# Side-chain substitutions in a minibinder against UDP-N-acetylmuramoylalanine--D-glutamate ligase

A lone tryptophan, set in a helix just before an acidic tail, is the most distinctive residue of this binding site. The target is annotated as UDP-N-acetylmuramoylalanine--D-glutamate ligase, and the sequence shown may be a single domain of it. All structures and binding effects described here come from computation, and none has been measured at the bench.

Target sequence: MRPIIEFCVSNLGHGTEALKNKLEQNPGYDVIEYTCLGNCNQCRFEPFAMVNGEVVAADSPEELEAAIDSKIKELEAWDNLEID

Starting binder sequence: SKKFMKRYLKEIKENMRDYVDYLREFRRLAASASGSADRRRLEAMRQELDRMVANINAKKALLKALMAA

This is the structural model for those sequences.
């Protein structure tokens, strides 16, 4: 299943624009940019994204990339899990 | 038993697919939303999405515990 990775426009100023552009190059991802979903913008002082609607945040864009990758690998593990 | 775990895993995968489908519908509405009625519907959809995630995570935790036993 193709993961949905969402970035908020106002968060791109925290250095996530390069990360968003990099992830957009992967055809296995559905990368989306939103202007706002009505969240509390004043509570977001760090890089963040959403992976299948779940918030992933980190102290830097590099740490955010690693966290997104880890979440995607977890989703893939569930998709591929078999019991026999 | 393995039959119970297989059925439960199938249910988890189905719930994950249903969640992603509903998230895509939420996204479509969010992209075109205007006015208070649309905002209220989006808020209701967000609450349902949160409930679906909580349910999926609870099922995942239970299956992991059963597989470890």

The binder has 69 residues and meets the target with two helices. Its first helix runs from the target's tail, L81 to D84, past the tryptophan, W78, to the N52 loop and the strands bearing I4 and D30. Its second helix also reaches W78. Each variant is made from and compared with the best design so far, called the reference.

1. Substituting K to N at position 6, in the first helix, leaves the ranking about the same. The lysine forms a salt bridge with target D84 and rests against I83. Asparagine keeps the I83 contact and hydrogen-bonds to that residue's backbone, which may offset the lost charge pair. The starting design remains the reference.

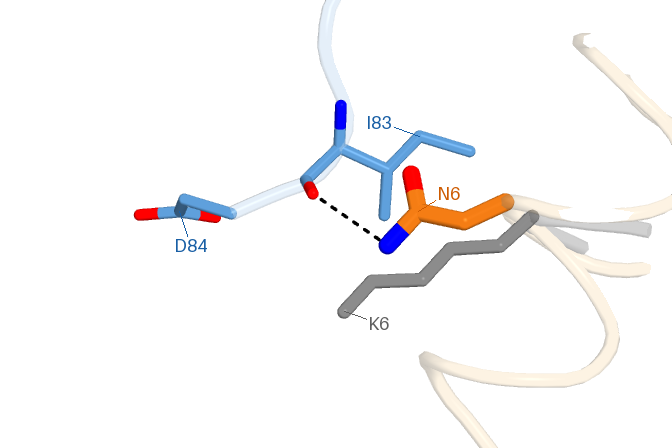
K to N at position 6, with the old side chain in gray, the new one in orange, and target I83 and D84 in blue. The close-ups each come from a single predicted structure, whose polar contacts are dashed; the text goes by what most predictions agree on, which may be fewer bonds.

2. With L to R at position 9, also in the first helix, the design ranks far worse. The leucine nestles among target W78, L81, E82 and I83. A charged group probably suits this largely nonpolar patch poorly, although the calculation cannot place the variant reliably enough to show how.

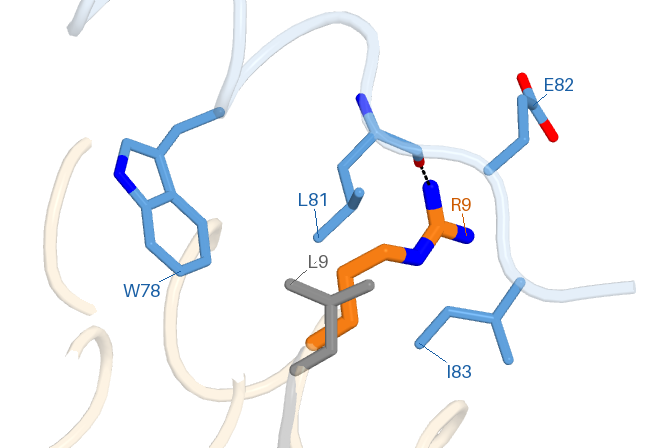
L to R at position 9, beside target W78, L81, E82 and I83.

3. Combining M to V at position 5 with K to M at position 60 is strongly disfavored by the calculation. In the reference, binder M5 touches target I83, while K60, in the second helix, lies against target W78. No dependable bound arrangement emerges, and neither substitution can be blamed individually.

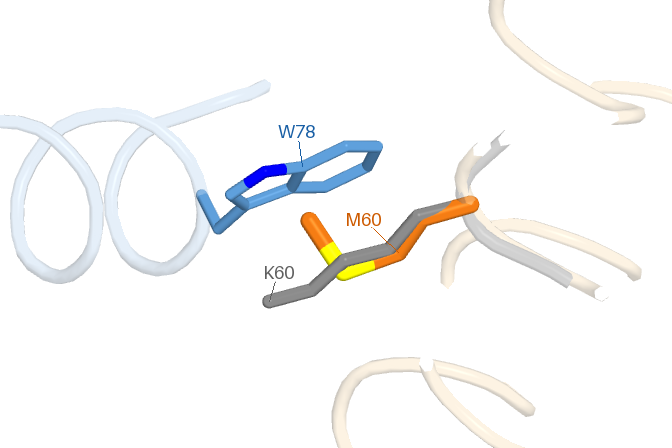
K to M at position 60 near target W78, with the variant laid onto the earlier design's pose.

4. Changing K to H at position 60 is predicted to diminish binding greatly. Lysine offers target W78 a flexible run of methylene groups, which a shorter, rigid ring may fail to reproduce. The variant's placement is uncertain, so this explanation is tentative.

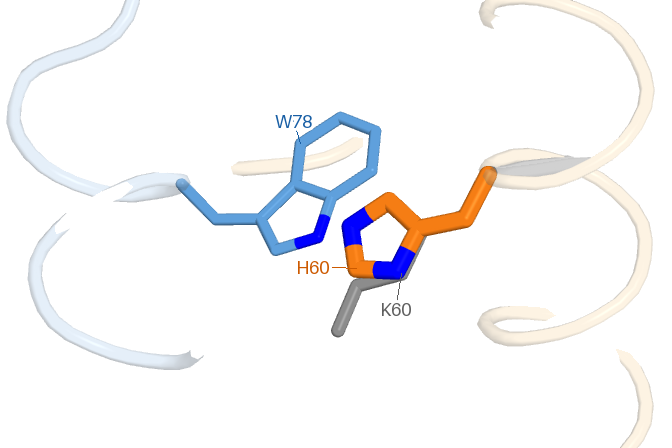
K to H at position 60 beside target W78, superimposed on the earlier design's pose.

5. R to H at position 24, in the first helix, makes little difference to predicted binding. Arginine contacts target I4 and forms a salt bridge with D30, whereas histidine hardly reaches either. A new salt bridge between binder R46 and target E6 may compensate. The substitution is not kept.

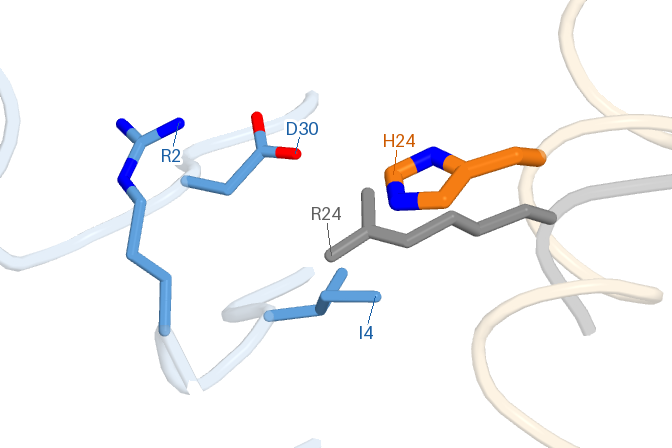
R to H at position 24, with target R2, I4 and D30.

6. When Y to L at position 8 accompanies K to L at position 64, the modelled interface improves. Position 8, in the first helix, has no lasting target contact with either side chain. Position 64, in the second, touches target W78 before and after. Leucine may be a better nonpolar partner for the indole ring, or position 8 may act through the binder's own fold, but the effects cannot be separated. Both substitutions enter the reference.

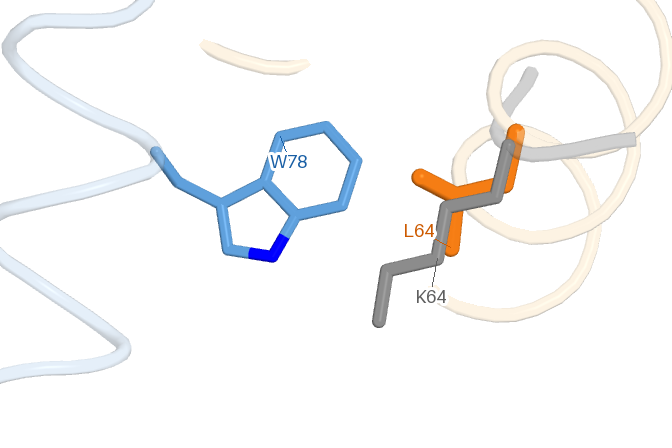
K to L at position 64, next to target W78.

7. On this new reference, L to R at position 9 makes the modelled interaction weaker. Arginine hydrogen-bonds to the backbone of target D79 and L81 and still touches L81 and I83, but it gives up leucine's contacts with W78 and E82. Binder L63 also leaves W78. The added hydrogen bonds apparently do not repay the lost packing.

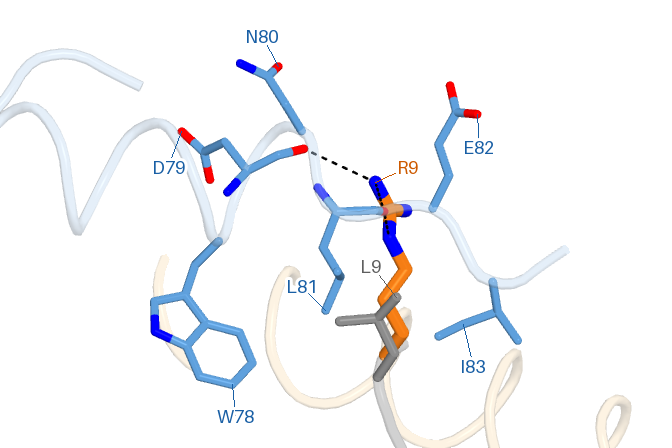
L to R at position 9, along target residues W78 through I83.

8. Taken alone, K to M at position 60 ranks about level with the reference and is not adopted. Methionine lies against target W78 as lysine does, suggesting that a long, flexible chain is enough here without a charge. The background differs from that of variant 3, so this does not settle the cause of that result.

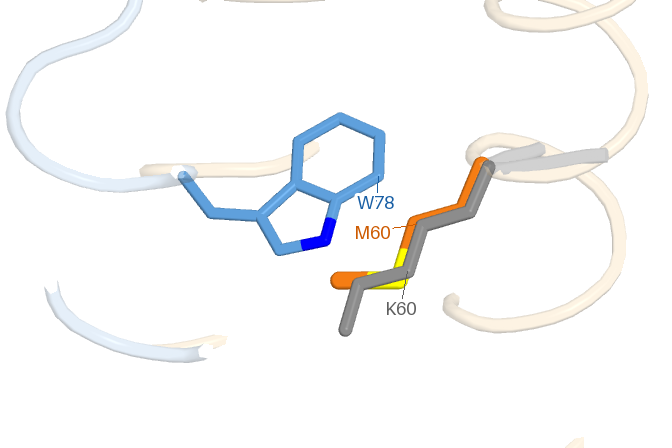
K to M at position 60, beside target W78.

9. R to H at position 27, in the first helix, is predicted to boost binding. Arginine forms a salt bridge with target E6 and touches Y34. Histidine instead hydrogen-bonds to E6 and sits against both I32 and Y34. Nearby, binder F26 gains contact with target Y34 and binder L23 trades target N52 for E6, while binder Y19 loses its hydrogen bond to N52. The compact ring may let the helix fit the strands more closely. H27 is carried forward.

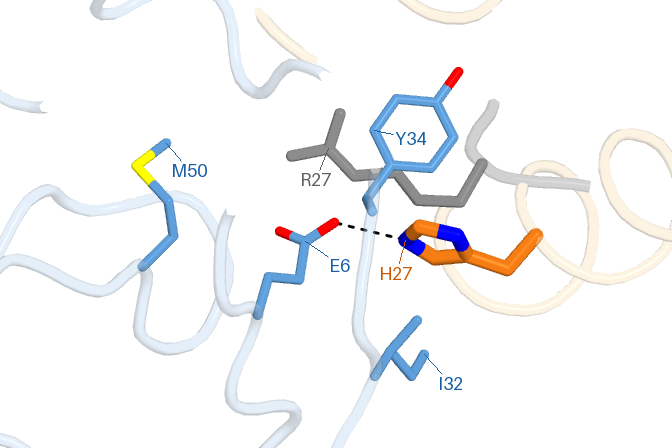
R to H at position 27, with target E6, I32, Y34 and M50.

10. The substitution K to E at position 13, in the first helix, causes the modelled interface to deteriorate. Lysine donates hydrogen bonds to the backbone of target D79 and L81. Glutamate cannot do this and only grazes W78 and L81, while binder M16 loses its contact with W78. Repulsion from the acidic tail probably adds to the cost.

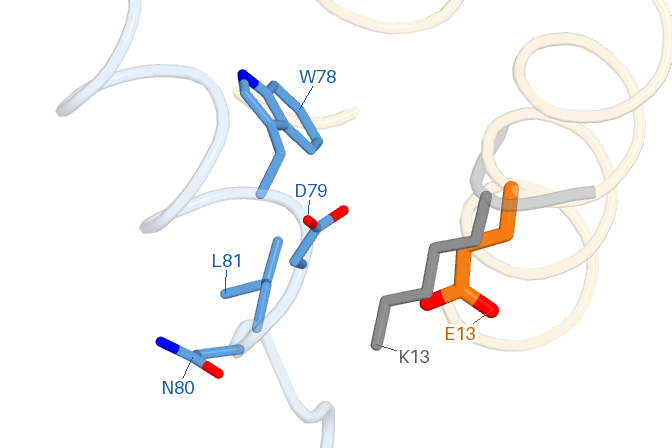
K to E at position 13, near target W78, D79, N80 and L81.

11. L to H at position 9 is disfavored by the calculation. Histidine retains contact with target L81 and I83 and hydrogen-bonds to the backbone of W78, but leucine's packing against W78 and E82 is gone. Binder K13 also lets go of target D79. As with arginine, a polar side chain seems a poor exchange for leucine's nonpolar fit.

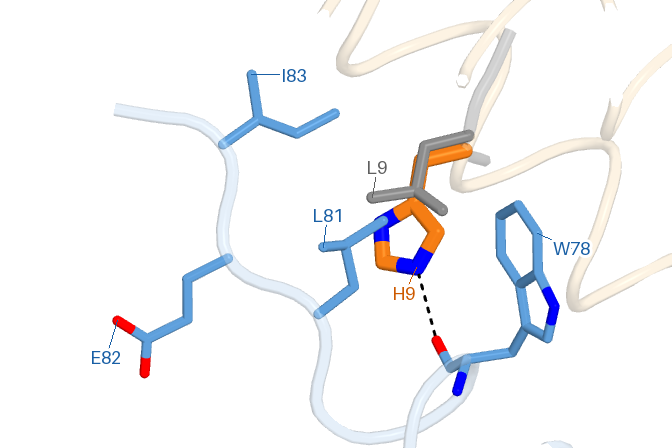
L to H at position 9, among target W78, L81, E82 and I83.

12. With M to V at position 5, the modelled interaction is essentially unchanged. Methionine only brushes target I83 in this reference. Valine makes firmer contact, but binder K2 loses its own contact with I83, so the two shifts may cancel. M5 stays.

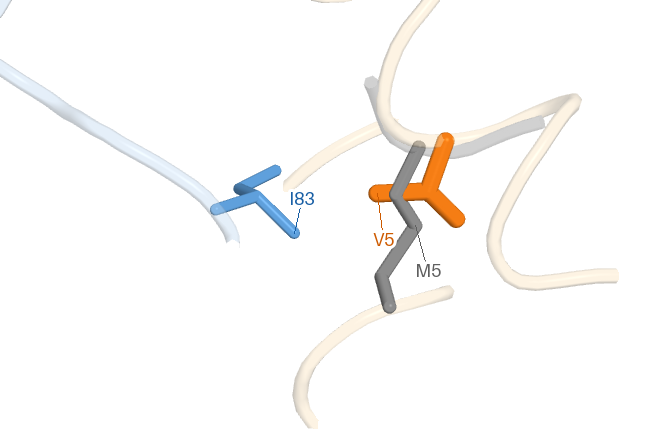
M to V at position 5, beside target I83.

13. Shortening I to V at position 12, in the first helix, has no clear effect on the ranking. Both branched side chains reach target W78, so the extra carbon appears dispensable. Elsewhere, binder K6 gains a salt bridge to target D84 as binder K60 loses one to E54. The reference keeps I12.

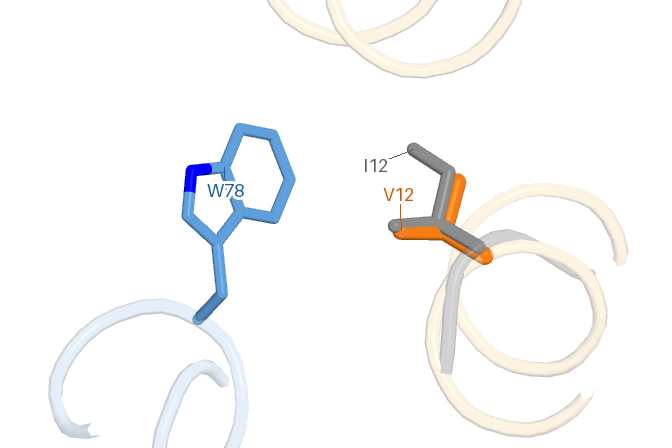
I to V at position 12, next to target W78.

14. K to Q at position 60 is neither favored nor disfavored. In this reference, lysine both touches target W78 and forms a salt bridge with E54. Glutamine preserves only the W78 contact, which suggests that the charge pair contributes little. K60 is retained.

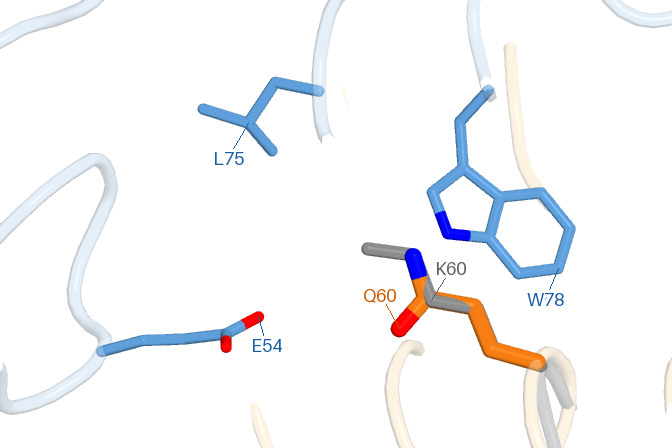
K to Q at position 60, with target E54, L75 and W78.

15. Pairing H to R at position 27 with N to Q at position 57 makes the design rank worse. Arginine restores the salt bridge with target E6 but lacks histidine's contacts with I32 and Y34, and binder F26 leaves Y34 too. In the second helix, N57 only skims target E54, and glutamine finds no consistent partner. The reversal at position 27 is a plausible cause given variant 9, though position 57 may contribute.

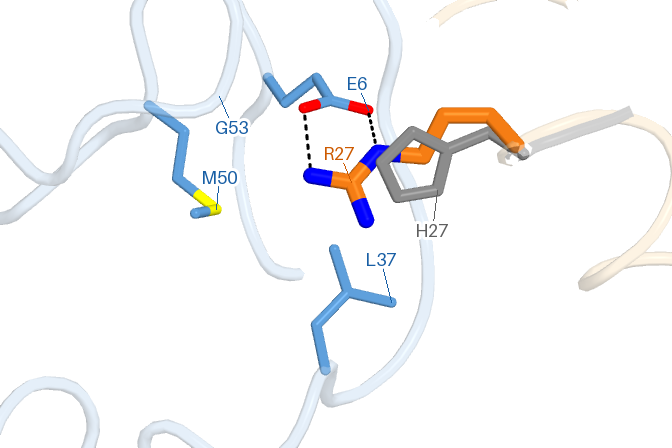
H to R at position 27 with target E6, L37, M50 and G53, the old binder laid onto the new pose.

16. With L to M at position 23 and K to S at position 60, the modelled interface deteriorates sharply. Methionine, in the first helix, keeps leucine's contacts with target I4 and E6, and serine still touches W78. Serine loses the E54 salt bridge, but glutamine does so without penalty. Binder R24 also loses its hold on target I4 and the backbone of R2. These contacts do not fully explain so large a drop or show which substitution causes it.

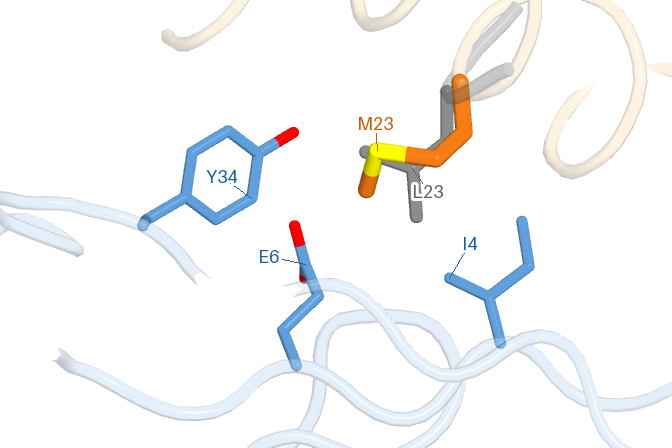
L to M at position 23, near target I4, E6 and Y34.

17. Together, K to E at position 13 and N to K at position 57 are predicted to diminish binding. The new lysine reaches target E54, but glutamate again forfeits the backbone hydrogen bonds to D79 and L81. The result resembles variant 10, suggesting that the added contact cannot make up for losing K13.

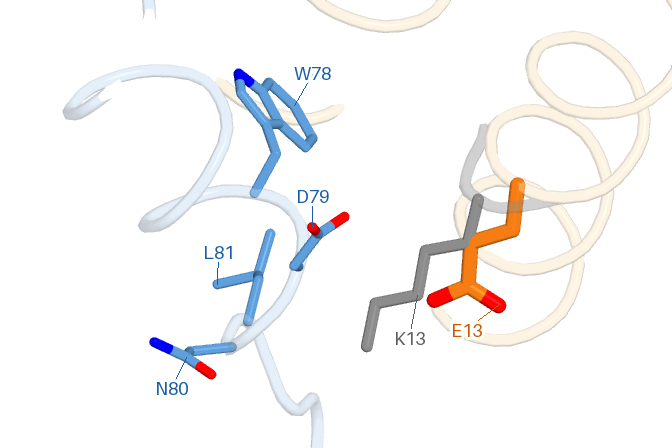
K to E at position 13, alongside target W78, D79, N80 and L81.

18. Y to N at position 19, in the first helix, makes the modelled interaction stronger. Tyrosine leans on target N52 and G53, whereas asparagine hydrogen-bonds to the backbone of N52. Binder L23 regains contact with N52 and binder V53 meets target E54, although the salt bridge from K60 disappears. A small polar side chain may fit this loop better than a bulky ring. N19 joins the reference.

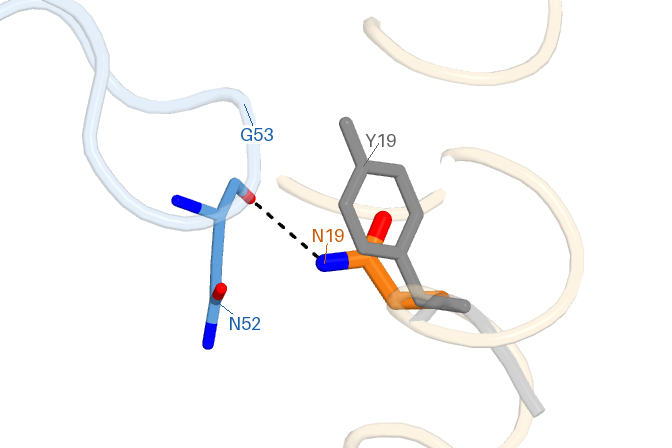
Y to N at position 19, beside target N52 and G53.

Variant 18 is the best design overall. It ranks far better than the start, and its interface is predicted with confidence. It carries Y to L at position 8, Y to N at position 19, R to H at position 27 and K to L at position 64.

Final binder sequence: SKKFMKRLLKEIKENMRDNVDYLREFHRLAASASGSADRRRLEAMRQELDRMVANINAKKALLLALMAA

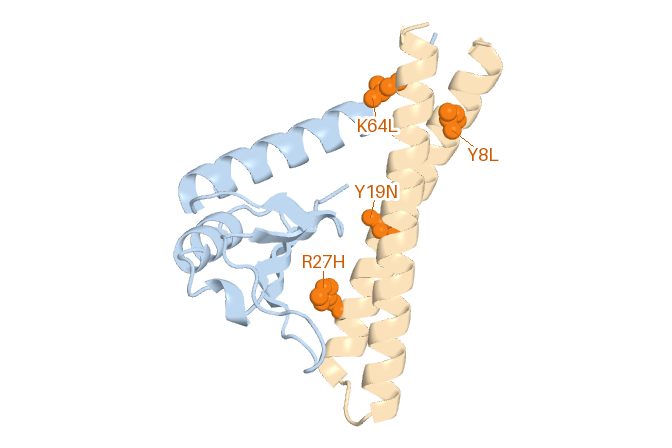
The whole final complex, with the target in pale blue, the binder in pale orange, and side chains that differ from the start as orange spheres.

The predictions favor a binder that surrounds target W78 with nonpolar surface, supplied here by L9, I12, M16, L63, L64 and the chain of K60. Leucine is preferred at position 9, while position 12 also accepts valine. Once L8 and L64 are present, position 60 tolerates the long, flexible chains of lysine, methionine or glutamine. At the target's strands and N52 loop, the calculation favors compact hydrogen-bonding side chains, namely binder H27 against target E6, I32 and Y34, and binder N19 at the backbone of target N52. At the start of the acidic tail, it favors a positively charged hydrogen-bond donor, binder K13.

The predictions argue against arginine or histidine at position 9, glutamate at position 13, histidine at position 60 in the starting background, and methionine at 23 combined with serine at 60. Salt bridges from positions 6, 24 and 60 each appear expendable, so the features to preserve first are the packing around W78 and the hydrogen bonds from K13 to the target's backbone.